# Mutating a nanobody against a DUF985 protein

The target was a DUF985 domain-containing protein from Parvularculaceae, and the binder was a nanobody (VHH).

Target sequence: MRQLTAEDVIAEFRLLPHPFDGWYARIETSVAHPVRYHYLIRSGEYAAWHRTGGRLVVTHIDGAPLTLTLSDGGRATRSHILHESREHSCMVEDTEWRTWESLGHWSLMIVSAERKSHFLRWSLAPDDWHPEPG

Starting design: QVQLVESGGGLVQPRGSLRLSCAASGFTSSILAMSWYRQAPGKEREMVSTIYIRPGVTNYSDSVKGRFTISRDNAKNTVYLHMNSLKPEDTAVYYCNAAGPSSPPWGQGTQVTVSS

Modelled complex:
Amino acid sequence: MRQLTAEDVIAEFRLLPHPFDGWYARIETSVAHPVRYHYLIRSGEYAAWHRTGGRLVVTHIDGAPLTLTLSDGGRATRSHILHESREHSCMVEDTEWRTWESLGHWSLMIVSAERKSHFLRWSLAPDDWHPEPG
Amino acid sequence: QVQLVESGGGLVQPRGSLRLSCAASGFTSSILAMSWYRQAPGKEREMVSTIYIRPGVTNYSDSVKGRFTISRDNAKNTVYLHMNSLKPEDTAVYYCNAAGPSSPPWGQGTQVTVSS
Repeated sequence: MRQLTAEDVIAEFRLLPHPFDGWYARIETSVAHPVRYHYLIRSGEYAAWHRTGGRLVVTHIDGAPLTLTLSDGGRATRSHILHESREHSCMVEDTEWRTWESLGHWSLMIVSAERKSHFLRWSLAPDDWHPEPG
Repeated sequence: QVQLVESGGGLVQPRGSLRLSCAASGFTSSILAMSWYRQAPGKEREMVSTIYIRPGVTNYSDSVKGRFTISRDNAKNTVYLHMNSLKPEDTAVYYCNAAGPSSPPWGQGTQVTVSS
């Protein structure tokens, strides 16, 4: 029995590289409310600290657990481990800096938003920035 | 190789109900998601509903949300589409699909016809 690889999932869902890590594509629907994207991140990849243009809901779909770390306004962080056997979705406000990484070979999520700009518009933190120690 | 068998289509009156079945066999452990699509004459095939196998998360197109329910019987590797409050615009050939590296090509589908 062959194990699924990240490359299998990328090919199946026709995912495109994201500018600062990961792979994504819009999930086609006849009407987009909410707009949904597949998002995959591999071992050794991580989303650099960033914010987006609006509220997102991140839902774990398959693969290894995902660590999602949030900082409201750059202050002390809080972390969620997203997986089917634990918390499987988390709401992320546009005021929260976030980063995430897979705890295994890959993690597949659905990112839901009210409009495309809530996900597709983003701001990276400066290269050496990190939240303040708590 | 994954093999899929659609069944359960038929002729039904408006506001009626049907249950479609998609039975999967073969290398089913590689399946990421199972979906129903439909194609009416002269139209493109469109997504109706998807279930992601491991978490049981479901998605629906806006045209069927609230009327159709996708579900899975884990023991039988079978996915169902429970269609309620059927309308003439639901008339189409319904196709089952499995997302994953061993996904088969489109089958013959099962015809659903809603008429007065």

Residues are numbered sequentially along each chain, not by an antibody scheme, and belong to the binder unless marked as the target's. All structures and outcomes here were computed, so they are plausible predictions that no experiment has checked.

In the starting design, L32 of CDR1 lay against target L4, V9, F13 and D62, while A99, G100 and P101 of CDR3 lined the target's N-terminal helix. CDR2 faced the target's strands, with Y52 hydrogen-bonded to target H38 and R54 salt-bridged to target D62. Framework residues M47 and D62 rested on target loop residues T29 and V31, respectively.

## 1. Y52→H and V57→Q

In CDR2, Y52 bonded to target H38 and packed against target I61 and I110, while V57 grazed target T59 and I61. Predicted binding was reduced. The mutant could not be placed reliably, so no contacts explained the loss, though two more polar side chains may have suited the target's isoleucines poorly.

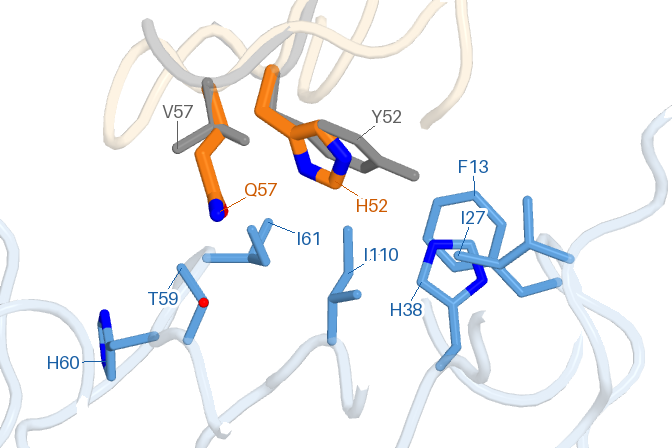
Y52→H and V57→Q laid onto the parent's pose, with old side chains in gray, new ones in orange and target residues, including H38, I61 and I110, in blue. These views use one predicted model apiece and draw its polar contacts as dashes; a bond that most other predictions lack is treated as absent in the text.

## 2. S30→M and G100→H

S30 in CDR1 brushed target L4, and the backbone of G100 in CDR3 hydrogen-bonded to target E12. The modelled interaction got weaker, and the pose was uncertain. Either larger side chain might have crowded the interface.

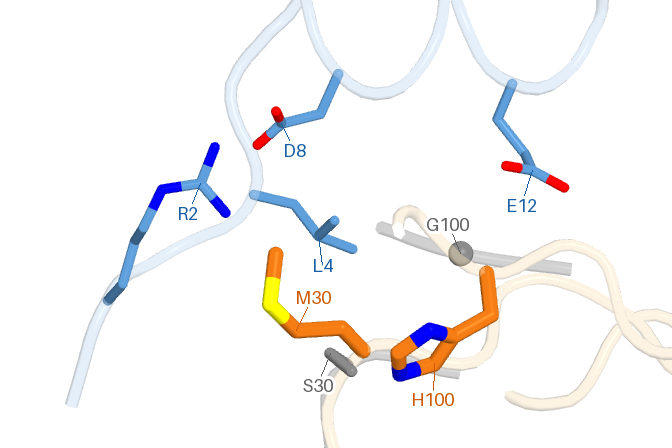
S30→M and G100→H with target R2, L4, D8 and E12.

## 3. N59→Q

N59, at the end of CDR2, rested against target R36. Predicted affinity increased greatly, and this mutant became the parent. Q59 made only light contact with target I27, R36 and I110, while L32 gained packing against target E12. The extra methylene may have let the amide sit more comfortably, but these modest changes did not explain so large a gain.

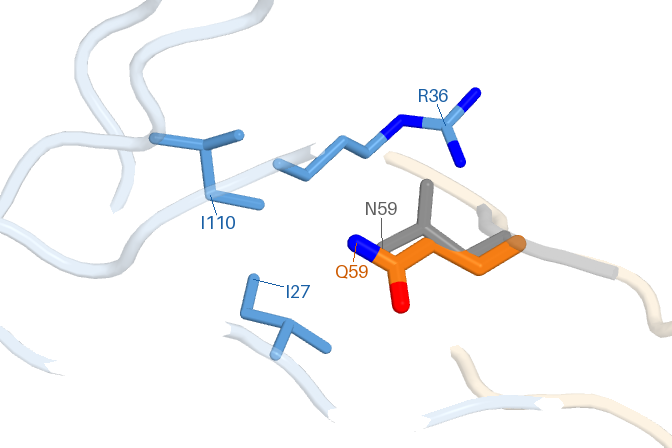
N59→Q with target I27, R36 and I110.

## 4. L32→I

L32 sat among target L4, V9, E12, F13 and D62. The calculation disfavored its isomer. I32 kept most of these neighbors and reached target L108 but lost target E12, and V57 no longer packed against target I61. Branching next to the backbone probably fitted this largely hydrophobic patch less well.

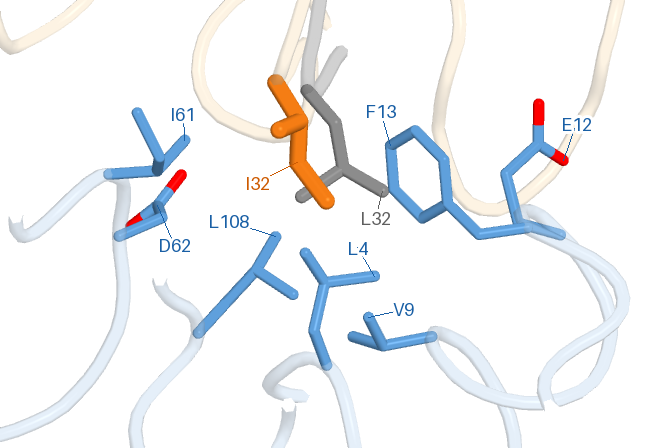
L32→I with target L4, V9, E12, F13 and L108.

## 5. L32→I and Y52→L

L32 occupied the patch around target V9 and F13, and Y52 engaged target H38, I61 and I110. Predicted binding was sharply reduced, with no dependable pose. Since L32→I alone had cost less, the loss of tyrosine's ring and hydroxyl likely added to the damage.

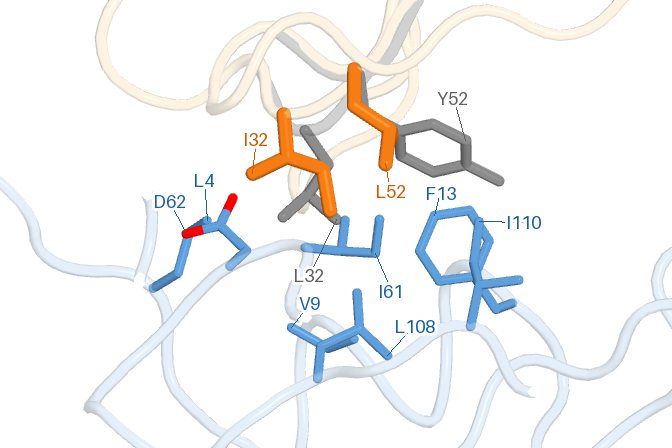
L32→I and Y52→L laid onto the parent's pose, with target V9, F13, I61 and I110.

## 6. S29→D and P55→T

S29 in CDR1 touched target M1, and P55 in CDR2 lay against target I61. The pair was predicted to stabilize the complex, and both mutations joined Q59 in the parent.

The backbone of D29 hydrogen-bonded to target R2. T55 kept the packing against target I61 and added a hydrogen bond to its backbone, which proline's side chain cannot make. R54 lost its salt bridge to target D62 and now paired with target E84. The new bonds may have outweighed two close approaches of like charges, R54 to target R2 and K65 to target R36, but neither mutation could be credited alone.

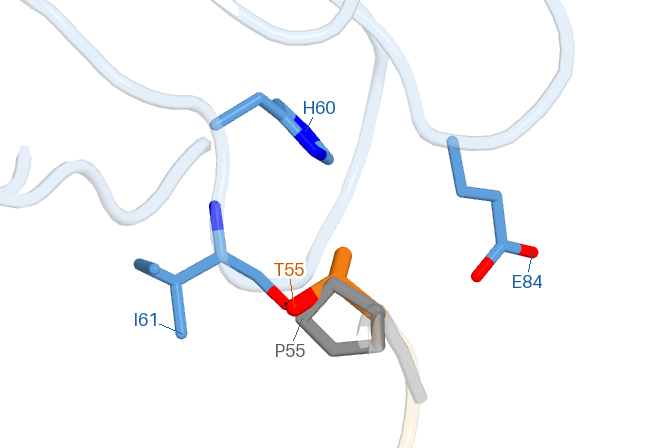
P55→T with target H60, I61 and E84.

## 7. D29→Y and Y52→F

D29 held target R2 through its backbone, while Y52 bonded to target H38 and covered target I61 and I110. Predicted affinity decreased steeply, and the model found no reliable placement. Phenylalanine keeps the ring but lacks the hydroxyl, so losing the bond to target H38 was a plausible cause, as was the new bulk at position 29.

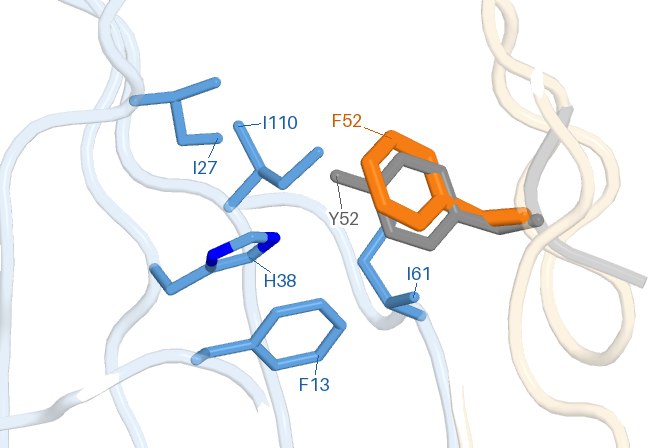
Y52→F laid onto the parent's pose, with target H38, I61 and I110.

## 8. S30→D and Y52→E

S30 had only a glancing contact with target L4, whereas Y52 lay against target H38, I61 and I110. This mutant was strongly disfavored by the calculation. The nanobody took a different pose, with E52 against target I81 and salt-bridged to target R86, and D30 just reaching target T77. A carboxylate was probably a poor match for the mostly nonpolar surface that tyrosine had covered, although D30 may have contributed.

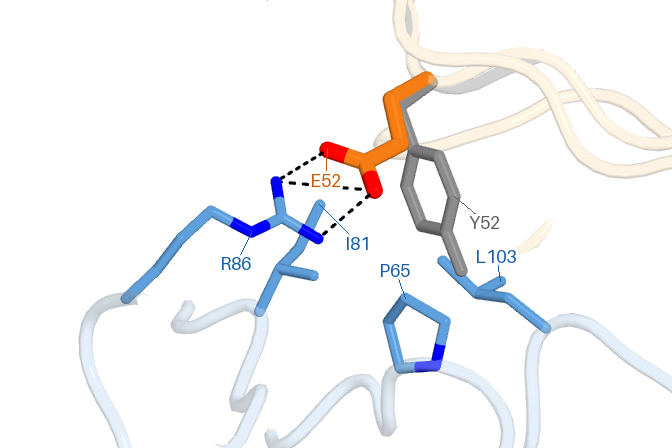
Y52→E with the parent laid onto the mutant's pose, beside target P65, I81, R86 and L103.

## 9. I31→F

I31 in CDR1 scarcely reached target R2. With phenylalanine there, the modelled interaction got weaker. F31 made the same marginal contact, D29 lost its backbone bond to target R2, and binder D62 shifted from target V31 to target A32. The ring seemed to disturb the fit without finding a surface of its own.

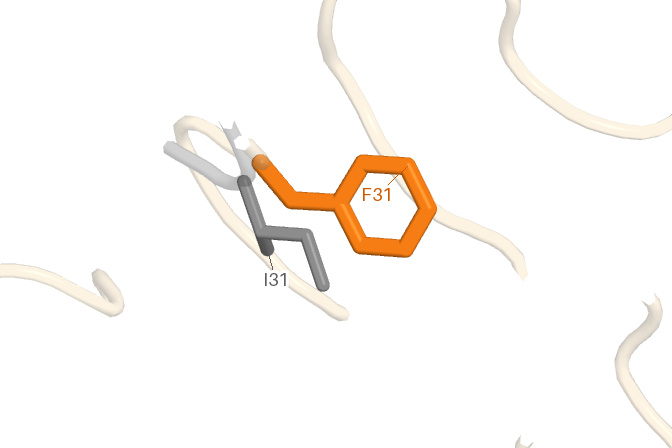
I31→F, with no target residue near enough to be drawn.

## 10. R54→Y

R54 in CDR2 formed a salt bridge with target E84 and packed against target D62 and the like-charged target R2. Predicted binding was reduced. Y54 lay against target H60, D62 and E84, and T55 gained contact with target H60. The salt bridge was apparently worth more than the added packing and the relief of repulsion.

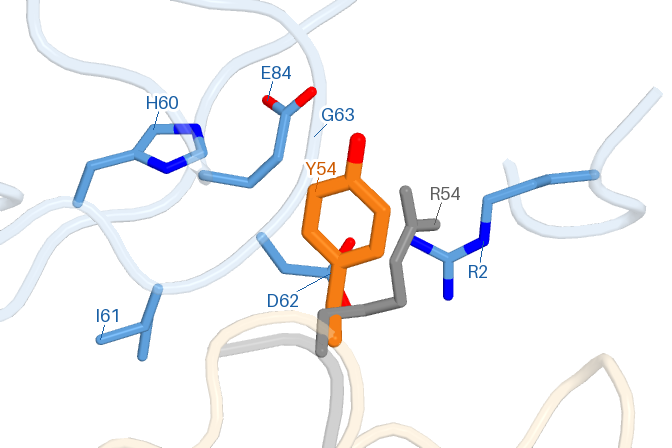
R54→Y with target R2, H60, D62 and E84.

## 11. T55→N and G100→A

T55 packed against target I61 and bonded to its backbone, and the backbone of G100 bonded to target E12. Predicted binding was essentially unchanged, so the parent was kept. N55 still touched target I61 but bonded to the backbone of target H60, and A100 retained the bond to target E12. L32 gained contact with target D62, and Y52 with target F13. Both positions seemed to keep their roles, though opposing effects could have cancelled.

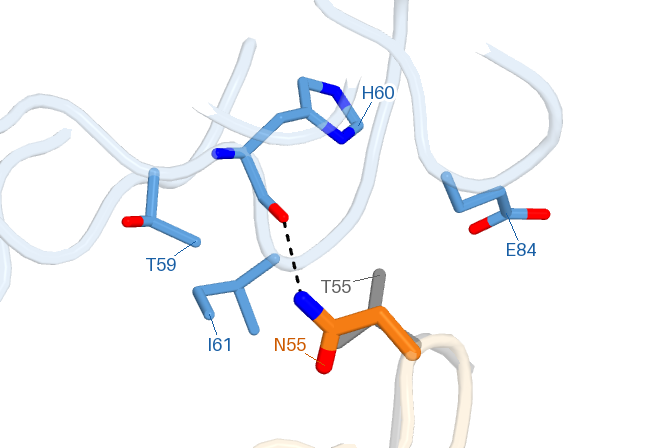
T55→N with target T59, H60, I61 and E84.

## 12. Y52→G and V57→Y

Both old residues leaned on target I61, and Y52 also engaged target H38 and I110. The mutations were predicted to destabilize the complex severely, and no trustworthy pose emerged. Glycine removed the whole side chain at position 52, and a tyrosine at 57 presumably could not stand in for it.

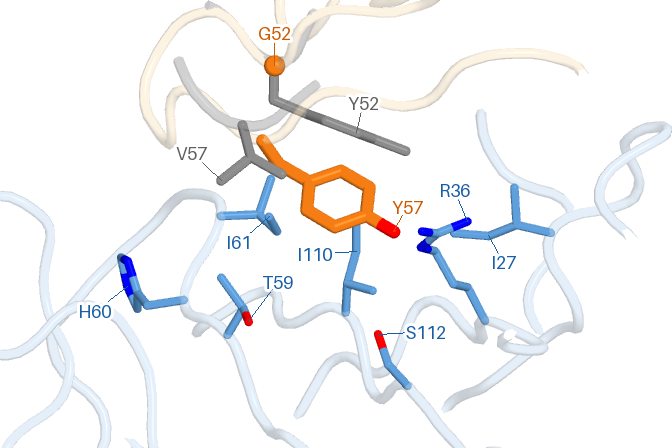
Y52→G and V57→Y laid onto the parent's pose, with target R36, T59, I61 and I110.

## 13. D29→P

D29 made a backbone hydrogen bond to target R2. The modelled interaction became much weaker with proline. P29 lost that bond and only skimmed target L4, while R54 moved away from target R2 and regained its salt bridge to target D62. Proline restricts the backbone and has no amide hydrogen, so it likely disrupted the shape or bonding of CDR1.

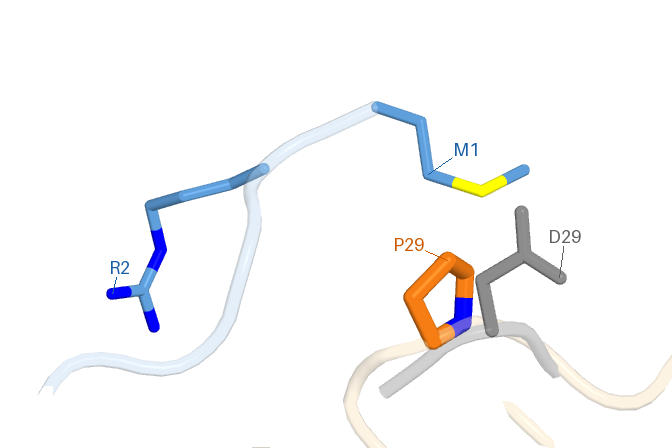
D29→P with target M1 and R2.

## 14. L32→V

L32 nestled against target L4, V9, E12 and F13. A large decrease in predicted affinity followed, and the pose became uncertain. Valine is β-branched like isoleucine but shorter, so it probably combined an awkward shape with too little reach into the patch.

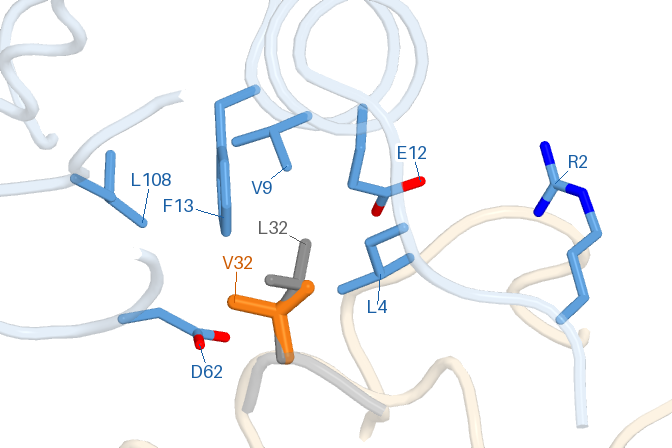
L32→V with target L4, V9, E12 and F13.

## 15. R54→I and A99→G

R54 paired with target E84 and touched target R2 and D62, while A99 in CDR3 lay against target E12 and F13. The calculation heavily disfavored this mutant and could not place it with confidence. Losing the charge, losing alanine's methyl group or loosening CDR3 could each have contributed.

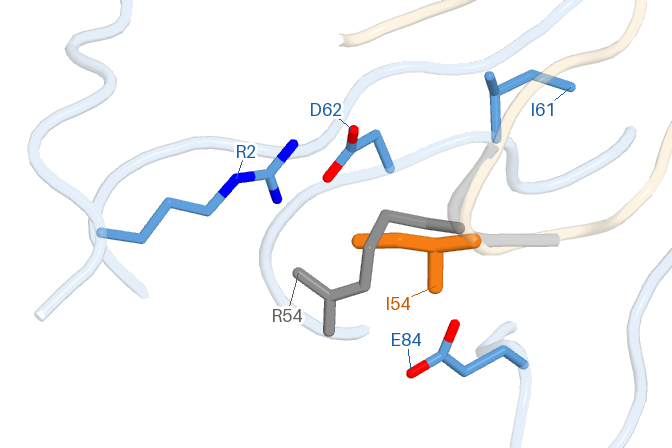
R54→I laid onto the parent's pose, with target R2, I61, D62 and E84.

## 16. R54→N

R54 lay against target R2 and D62, with its charge paired to target E84. Predicted affinity decreased. N54 hydrogen-bonded to both target D62 and E84, but the salt bridge was gone, as was the bond from D29 to target R2. As with tyrosine, a neutral side chain seemed to serve this acidic spot less well than arginine.

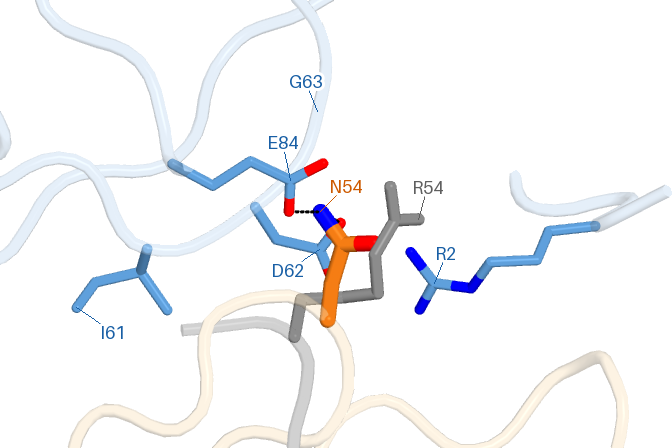
R54→N with target R2, D62 and E84.

## 17. A99→Q

A99 sat against target E12 and F13 on the helix. Predicted affinity stayed about level, and the parent was retained. Q99 touched the same residues, suggesting that there was room for a longer side chain but nothing more for it to engage.

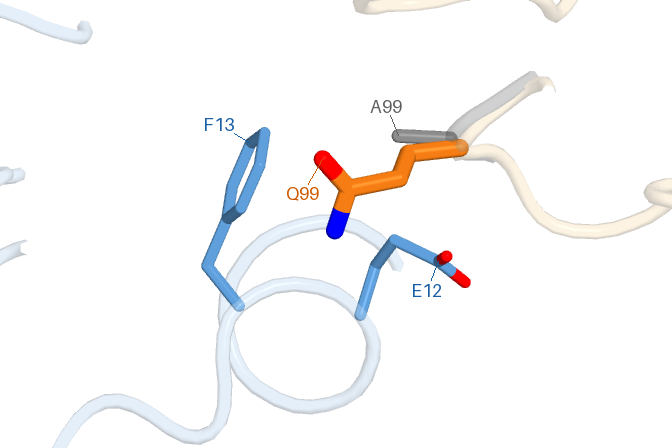
A99→Q with target E12 and F13.

## 18. T55→S

T55 touched target I61 and hydrogen-bonded to its backbone. Predicted binding was improved, and the mutation was kept. S55 made the same contacts, so they did not explain the gain. Dropping the methyl group may have let the hydroxyl settle more easily against the strand.

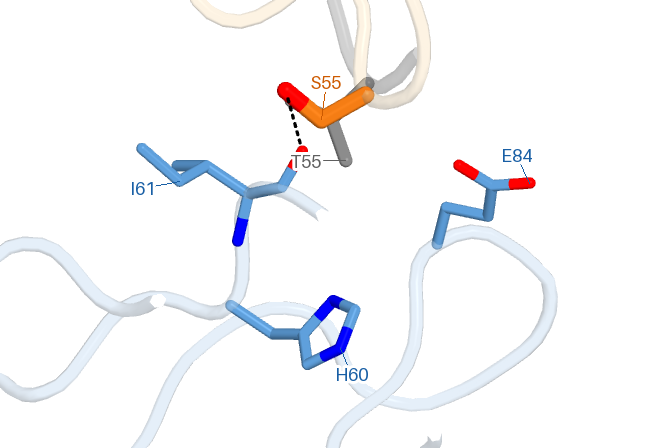
T55→S with target H60, I61 and E84.

## The resulting design

The best design was mutant 18, which differed from the start by S29→D, P55→S and N59→Q. Its predicted binding was greatly improved over the starting design, and its interface was modelled with confidence.

Final sequence: QVQLVESGGGLVQPRGSLRLSCAASGFTDSILAMSWYRQAPGKEREMVSTIYIRSGVTQYSDSVKGRFTISRDNAKNTVYLHMNSLKPEDTAVYYCNAAGPSSPPWGQGTQVTVSS

In this model, Q59 hydrogen-bonded to target R36, and the backbones of both D29 and I31 bonded to target R2. Binder D62, in the framework, lay against target V31 and bonded to the backbones of target S30 and A32.

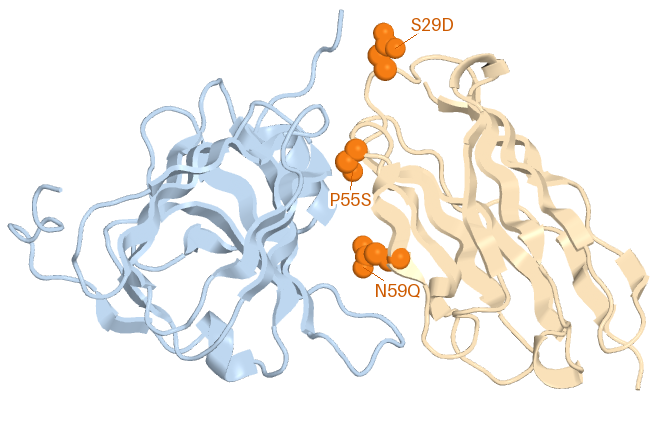
The whole final complex, with the target in pale blue, the binder in pale orange and the side chains that differ from the start as orange spheres.

## What this target wants from a binder

The predictions favored two hydrophobic anchors. One was leucine at position 32, against target L4, V9 and F13, where even isoleucine and valine fell short. The other was tyrosine at 52, covering target I61 and I110 and bonding to target H38. Every mutant lacking that tyrosine was disfavored, although each also carried a second mutation.

Around these anchors, the calculation preferred arginine at 54 near target D62 and E84, a small hydroxyl side chain at 55 for the backbone of target I61, and glutamine at 59 beside target R36. Positions 29 and 100 worked through backbone bonds to target R2 and E12, respectively, and aspartate at 29 was favored only as part of a pair. Position 99 accepted alanine or glutamine.

The predictions argued against β-branching at 32, replacing the tyrosine at 52, neutral residues at 54, proline at 29 and phenylalanine at 31. The gains that could be traced to one mutation each came from adjusting a polar CDR2 side chain by a single carbon, with the anchors left in place.